Polar and Greasy Contacts on a Ricin-Type Domain, Step by Step

How does a small helical protein hold a surface that is greasy and charged at once? The target, a RICIN domain-containing protein from Actinocrinis, offers tyrosines, phenylalanines and tryptophans beside arginines and exposed backbone. A binder must cover the rings without leaving the charges unanswered. The structures and outcomes below are computed, not measured, and any of them could be wrong.

Target sequence: MRKILSGRGALRAGAAALTASAVLGASVGAAHASAGASYTSGGYTVYQSSQAKWITAEHDGMNVAVADNGTDAGHRVVQWYNDGGAEQKWYFDQVYDSTSGFEGYLLRNQNSGLCLSTDGNAGDTLFQDYCNPANGAEWFTVGTSGADNRIFNRYTGLYLDVSGYSYAAGANMDLWYWNGDSNQWFWIDNA

Starting binder, 63 residues: MKYTVDELLDKMVEEMDEGAKNESEALNILFENLEEFILTDFTEEEQKEFLEKWKQIIKERFG

Modelled complex:
Amino acid sequence: MRKILSGRGALRAGAAALTASAVLGASVGAAHASAGASYTSGGYTVYQSSQAKWITAEHDGMNVAVADNGTDAGHRVVQWYNDGGAEQKWYFDQVYDSTSGFEGYLLRNQNSGLCLSTDGNAGDTLFQDYCNPANGAEWFTVGTSGADNRIFNRYTGLYLDVSGYSYAAGANMDLWYWNGDSNQWFWIDNA
Amino acid sequence: MKYTVDELLDKMVEEMDEGAKNESEALNILFENLEEFILTDFTEEEQKEFLEKWKQIIKERFG
């Protein structure tokens, strides 16, 4: 069947709104009900998650972390050994616009309270920045295949990636074009 | 039938011009179509070409 961009029936409107297929394995309804916290900024409503997650690169088992326990805006994001640190724990906060619906997640670092961000360029190191739900550079979505997750930046159209397929602790996280290699697949688990 | 990079770009620009009032709504069009076509139809080089062109169009219209 030929696909047309605007002709897909009910899938366009309701499909992105908090369905199990579009959301991390967290209980979406429970997250909205149990989180309680929401705020509005720049015309967007943010529903903050109360469940921190590990984001683990499948190729080497390392966790996405803010380097050096940094708490400043601009601090780079890397992969690191799982050491239980709060800088390796991320809340997936849901961003909604009243017109277009679900925009994506802000990935809020437990240690710093800042959000994962990009400068928009493939291959450049990701960093944390002030959480701004109106800034598309901070909008991440998840596509799930079994236990495996693709993490996609909605602003750039690029995927979370361990730079250069590195096995090094401290290797930079970046965004890259989709190629399906295991440094672009992640486990996302309750912390 | 697959779209070429330019064919998909043209269709998404048409949809953007018909209904997007701001960058967020334009990015919604990208989001709704990107994984379906990127994961199925485009090589890395085609992804790069498409995304570079899309980014330039967004910049010209909303930047």

Two binder helices do most of the work at the start. On helix 2, L27 lies against the target's Y155, F31 against T141, F152 and R154, and L34 against F152 and G157, while E35 forms a salt bridge with R150. On helix 3, E44, Q47, K48 and L51 meet the target's stretch around Y177. Each step edits the best design so far, which at first is this starting binder.

1. What happens when a long acidic side chain on helix 3 becomes a short polar one, E44S?
Result: The edit underperforms in silico, and the starting design stays the best design so far. E44 lies against the target's Y177 and N179 and hydrogen-bonds to N179; S44 only grazes Y177, W178 and N179. The pose shifts, and L51 loses L158. Serine is probably too short to replace the glutamate's contacts.

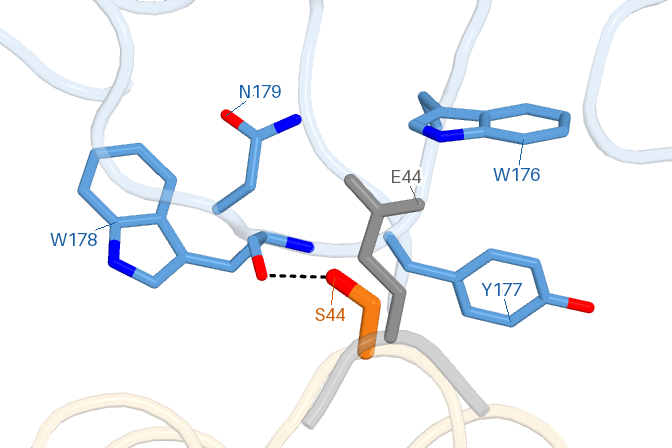
E44S in close-up, with the binder's old side chain in gray, the new one in orange, and the target's W176, Y177, W178 and N179 in blue. Each close-up shows one of several predicted models, with close polar atoms joined by dashes; the text counts only contacts that most of the models share.

2. Can helix 2 take a larger, aromatic side chain at position 30, L30F?
Result: This is predicted to be strongly damaging, so the edit is dropped. L30 makes only slight contact with the target's R154, and the model gives no dependable placement for F30. The bulkier ring may lack room in this particular arrangement.

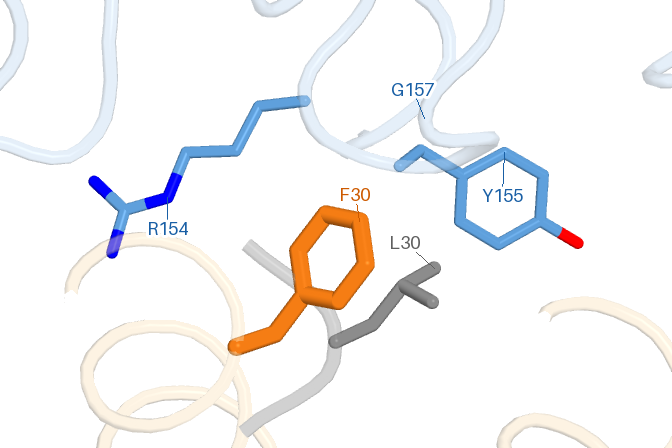
Close-up of L30F with the target's R154, Y155 and G157.

3. What does a positive charge do in the middle of helix 2, L34R?
Result: The edit is expected to reduce affinity, and the best design so far is unchanged. L34 lies against the target's F152 and G157; R34 has no reliable modelled position. A likely reason is charge: arginine is positive, as is the target's nearby R150.

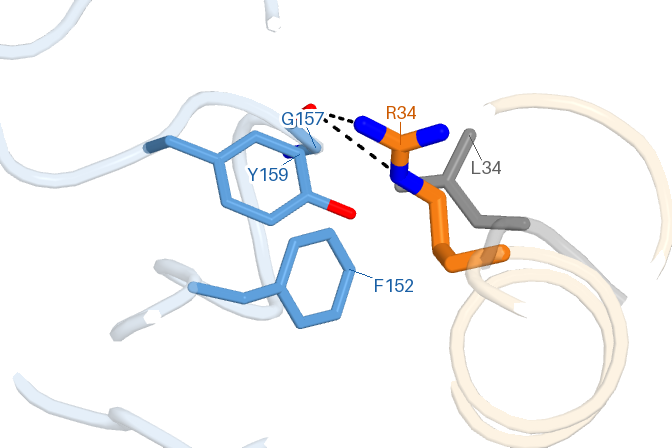
Close-up of L34R with the target's F152, G157 and Y159.

4. Do two acidic residues on helix 2 matter if both become threonine, E25T and E32T?
Result: Together they underperform in silico, and neither is kept. E25 brushes the target's T99 and E32 has no lasting contact, while the edited pair yields no trustworthy pose. Contacts therefore don't explain the loss. Removing two negative charges near a site with arginines may contribute, but the edits are not separated.

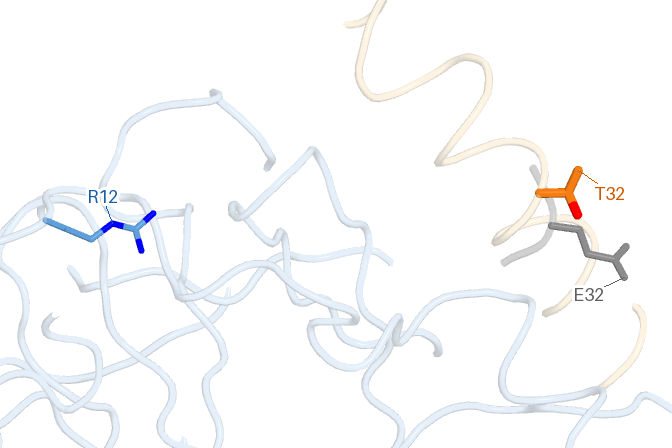
Close-up of E32T with the target's R12.

5. What if helix 2 carries a neutral amide at 25 and a reshaped greasy side chain at 27, E25N and L27I?
Result: The pair is predicted to be damaging, and the design before it remains the best. N25 trades a light touch on the target's T99 for one on S100. I27 keeps Y155 and adds R154, so the local contacts look no poorer. The losses lie on helix 3, where Q47 no longer lies against W178 and L51 leaves L158; these may outweigh the local gain.

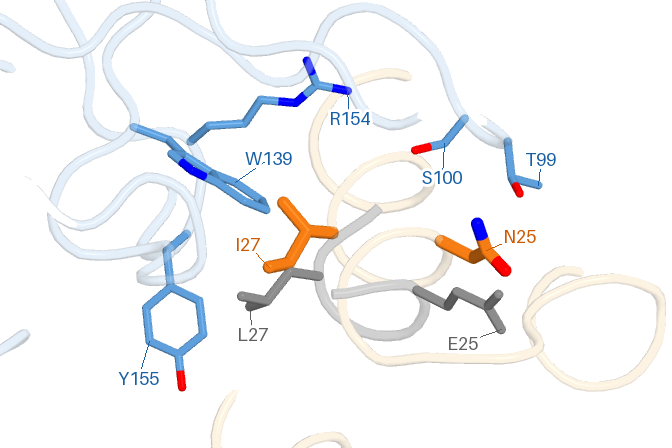
Close-up of L27I and E25N with the target's T99, S100, W139, R154 and Y155.

6. Can the binder gain from greasier side chains on two helices, E15I on helix 1 and L39W on helix 2?
Result: The combination is expected to reduce affinity and is not carried forward. Position 15 has no lasting target contact before or after. L39 lies against the target's R150 and W178, but W39 holds neither. The pose shifts: S24's backbone gains a hydrogen bond to R154 and E44 reaches W176, while E44 loses N179 and L51 loses L158. Tryptophan's size may explain the lost contacts at 39, though the pair cannot assign blame.

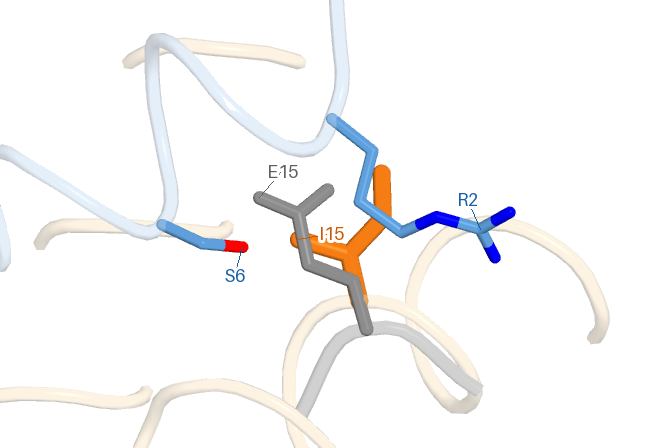
Close-up of E15I, the old binder laid onto the new pose, with the target's R2 and S6.

7. How does the interface respond to smaller side chains on both main helices, F31L and K48T?
Result: The pair falls far behind in silico, and both edits are discarded. F31 touches the target's T141, F152 and R154, and K48 lies along Y177; the edited version has no pose firm enough to compare. Threonine is shorter than lysine, so weaker contact with Y177 is one possible cause, but F31L may matter as much or more.

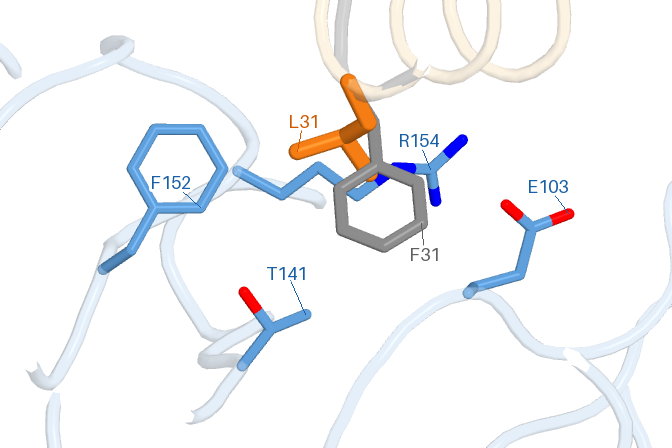
Close-up of F31L, the variant laid onto the earlier design's pose, with the target's E103, T141, F152 and R154.

8. Would tryptophans help at M12 on helix 1 and L27 on helix 2, M12W and L27W?
Result: Together they are predicted to be damaging, so the starting design still leads. M12 has no lasting target contact, while L27 rests on the target's Y155. Neither tryptophan is placed with confidence. Their bulk may be hard to accommodate, but the pair does not show which one hurts.

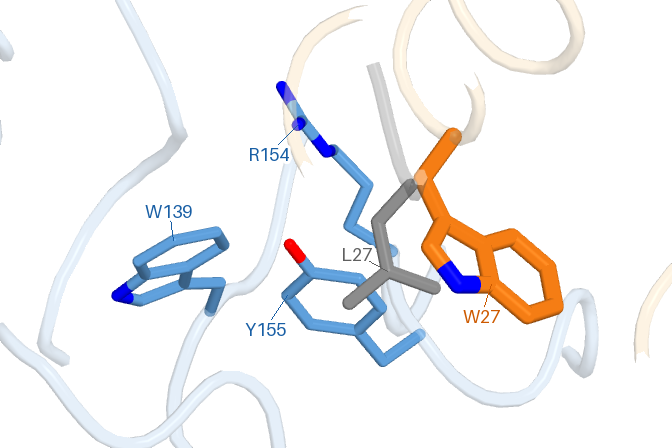
Close-up of L27W with the target's W139, R154 and Y155.

9. Does a longer polar side chain suit the start of helix 2, S24N?
Result: The edit is predicted to be tolerated, with about the same standing; it is not adopted. S24 hydrogen-bonds to the target's E103, whereas N24 lies against W139. The pose shifts and L34 loses F152. The new contact may roughly offset the lost ones.

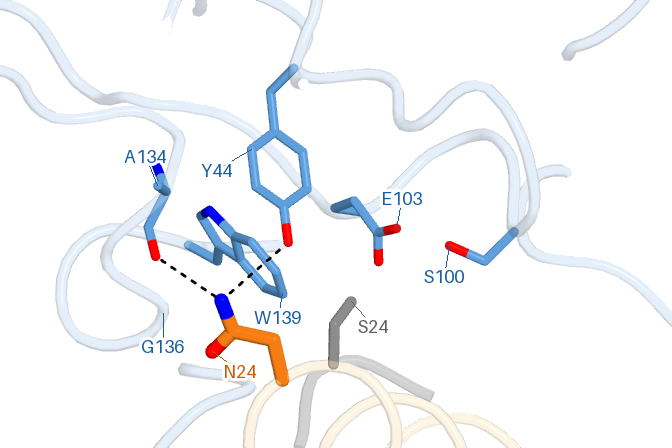
Close-up of S24N with the target's Y44, S100, E103, A134, G136 and W139.

10. What does a large aromatic do at a helix 2 position without lasting target contact, N33W?
Result: It underperforms in silico, leaving the best design so far as it was. Position 33 stays out of lasting contact, yet the pose shifts. S24 gains hydrogen bonds to the target's S100 and R154, one of them to R154 through its backbone. F31 loses R154 and L51 loses L158. These mixed changes don't clearly explain the result.

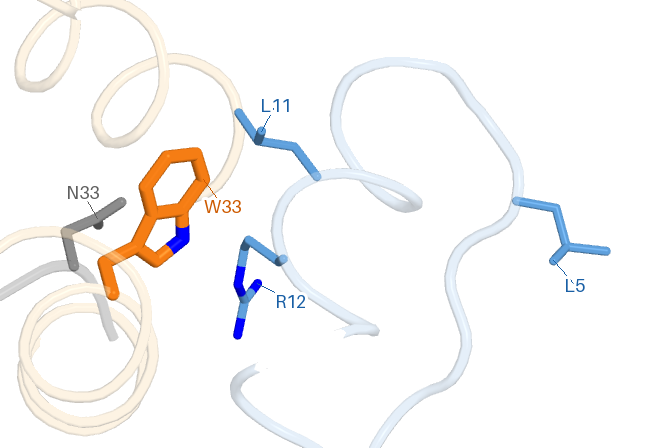
Close-up of N33W with the target's L5, L11 and R12.

11. What if position 34 carries a negative charge, L34E?
Result: The edit outperforms in silico and becomes the best design so far. L34 touches F152 and G157 on the target; E34 keeps F152, adds Y159 with a hydrogen bond, and forms a salt bridge with R150. In the shifted pose, S24's backbone bonds to R154, L27 reaches R154 and N28 bonds to S100. The costs are E35's salt bridge with R150, F31's contact with R154 and L39's with W178. Opposite charges at E34 and R150 plausibly help.

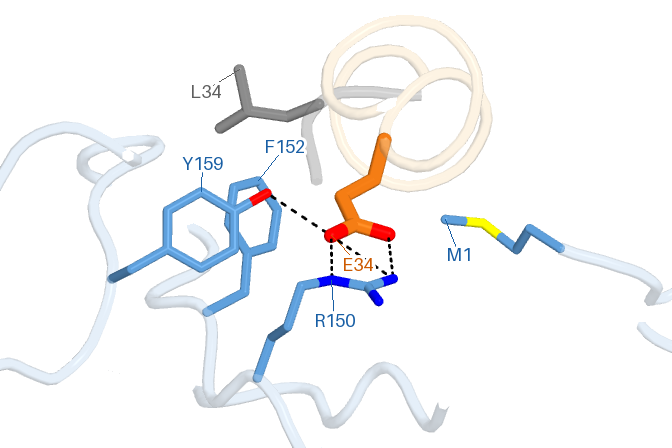
Close-up of L34E, the old binder laid onto the new pose, with the target's M1, R150, F152 and Y159.

12. Starting now from the E34 design, can an aromatic ring take over that position, E34F?
Result: It is predicted to be strongly damaging, and E34 stays. F34 touches the target's F152 and G157 but gives up the salt bridge with R150 and both contacts with Y159. E35 regains a salt bridge with R150, L39 regains W178 and E44 bonds to W176, while L27 loses R154, N28 loses S100 and L30 loses F152. An uncharged ring cannot pair with R150, and E35's return apparently doesn't compensate.

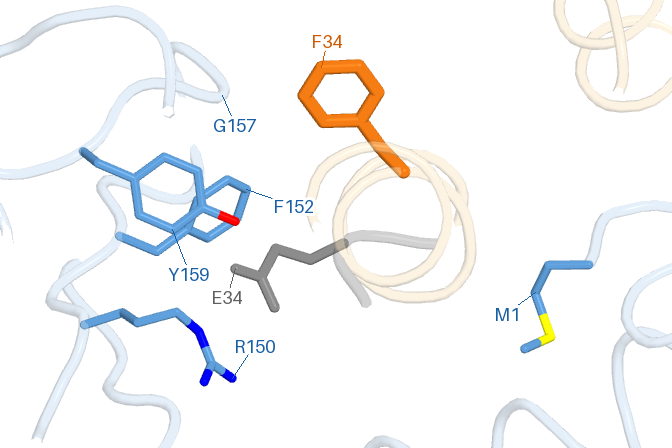
Close-up of E34F with the target's M1, R150, F152, G157 and Y159.

13. With E34 in place, how do S24N and L30F behave together on helix 2?
Result: The pair is expected to enhance affinity, and both edits are carried forward. S24 bonds to the target's R154 through both side chain and backbone. N24 keeps the backbone bond, and its side chain bonds to D97 and lies against W139. L30 touches F152; F30 touches F152 and G157. Wider contact from the larger side chains may help, but neither edit can claim the gain alone.

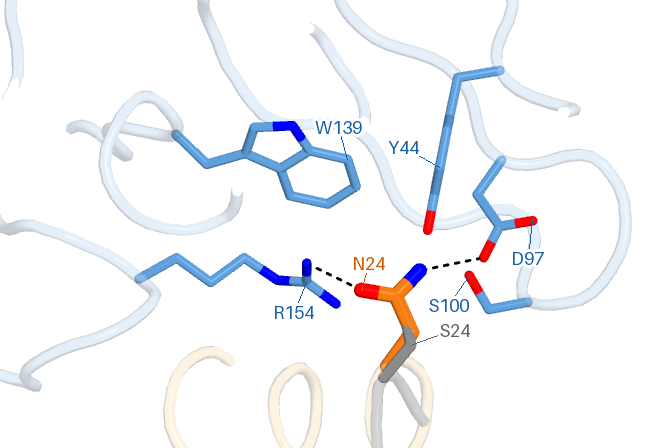
Close-up of S24N with the target's Y44, D97, S100, W139 and R154.

14. Can helix 2 do with a smaller greasy side chain at 31, F31V?
Result: The edit is predicted to be advantageous and joins the best design so far. F31 touches the target's T141 and F152, while V31 keeps only F152. L51 also loses L158. The modelled interface has fewer contacts than before, so contacts alone do not explain the gain.

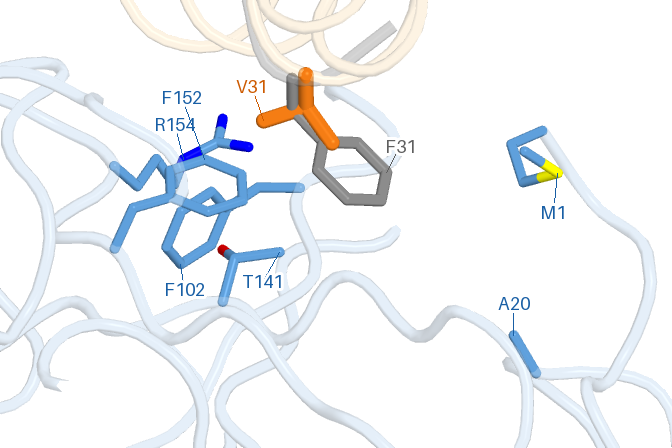
Close-up of F31V with the target's M1, A20, F102, T141, F152 and R154.

15. Can two greasy contact positions become acidic, V31D on helix 2 and L51E on helix 3?
Result: Together they are predicted to be strongly damaging, and V31 and L51 remain. V31 rests on the target's F152, and L51 on G157 and Y177; the edited pair gives no dependable pose. Charged side chains probably suit these largely nonpolar contacts poorly, though the separate effects are unknown.

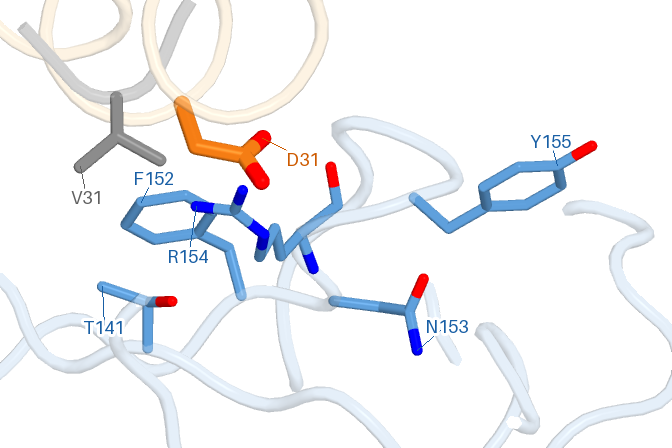
Close-up of V31D, the variant laid onto the earlier design's pose, with the target's T141, F152, N153, R154 and Y155.

16. Does position 44 need its negative charge, E44Q?
Result: Predicted affinity is essentially unchanged, so the edit is tolerated but not adopted. E44 hydrogen-bonds to the target's W176 and lies against W176 and Y177. Q44 loses the hydrogen bond but keeps both other contacts. Its similar size may be why so little changes.

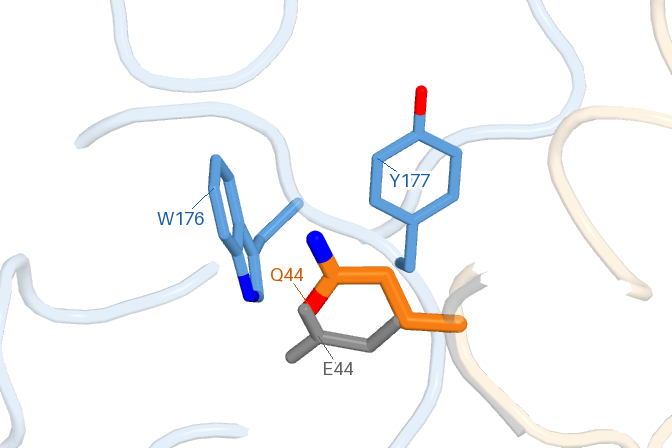
Close-up of E44Q with the target's W176 and Y177.

The overall best is the design from step 14, carrying S24N, L30F, F31V and L34E. It is predicted to be far better than the start, with a confidently modelled interface.

Final binder: MKYTVDELLDKMVEEMDEGAKNENEALNIFVENEEEFILTDFTEEEQKEFLEKWKQIIKERFG

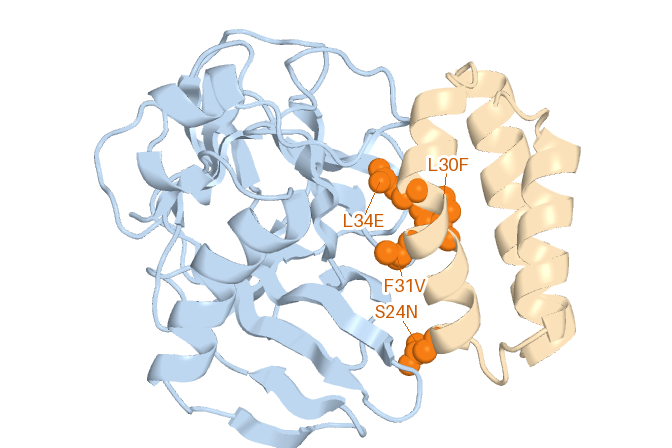
The whole final complex, with the target in pale blue, the binder in pale orange, and the side chains that differ from the start as orange spheres.

What this target wants from a binder

The predictions favor a helix 2 that mixes greasy and polar contacts. Position 34 gives the clearest lesson: glutamate, facing the target's R150 and Y159, is preferred over leucine, arginine and phenylalanine. Position 31 favors a modest greasy side chain against F152, with valine ahead of phenylalanine; leucine and aspartate fare badly there, but only in pairs.

Asparagine at 24 is neutral alone in the start and part of a gain later. Phenylalanine at 30 is strongly unfavorable alone in the start, yet belongs to that same gain once E34 is present, so its value depends on context. Leucine at 27 covers W139 and Y155 in the final model; isoleucine and tryptophan there appear only in losing pairs. N28 bonds to S100 and R154, but is never edited.

On helix 3, position 44 favors a side chain long enough to reach W176 and Y177: glutamate and glutamine are about equal, and serine is worse. Q47, bonding to the backbone of W178, is untested. K48 and L51 both touch Y177, and the paired edits there give reason for caution, not proof. The predictions also advise against tryptophan at 33, and against judging an edit by its contact count alone.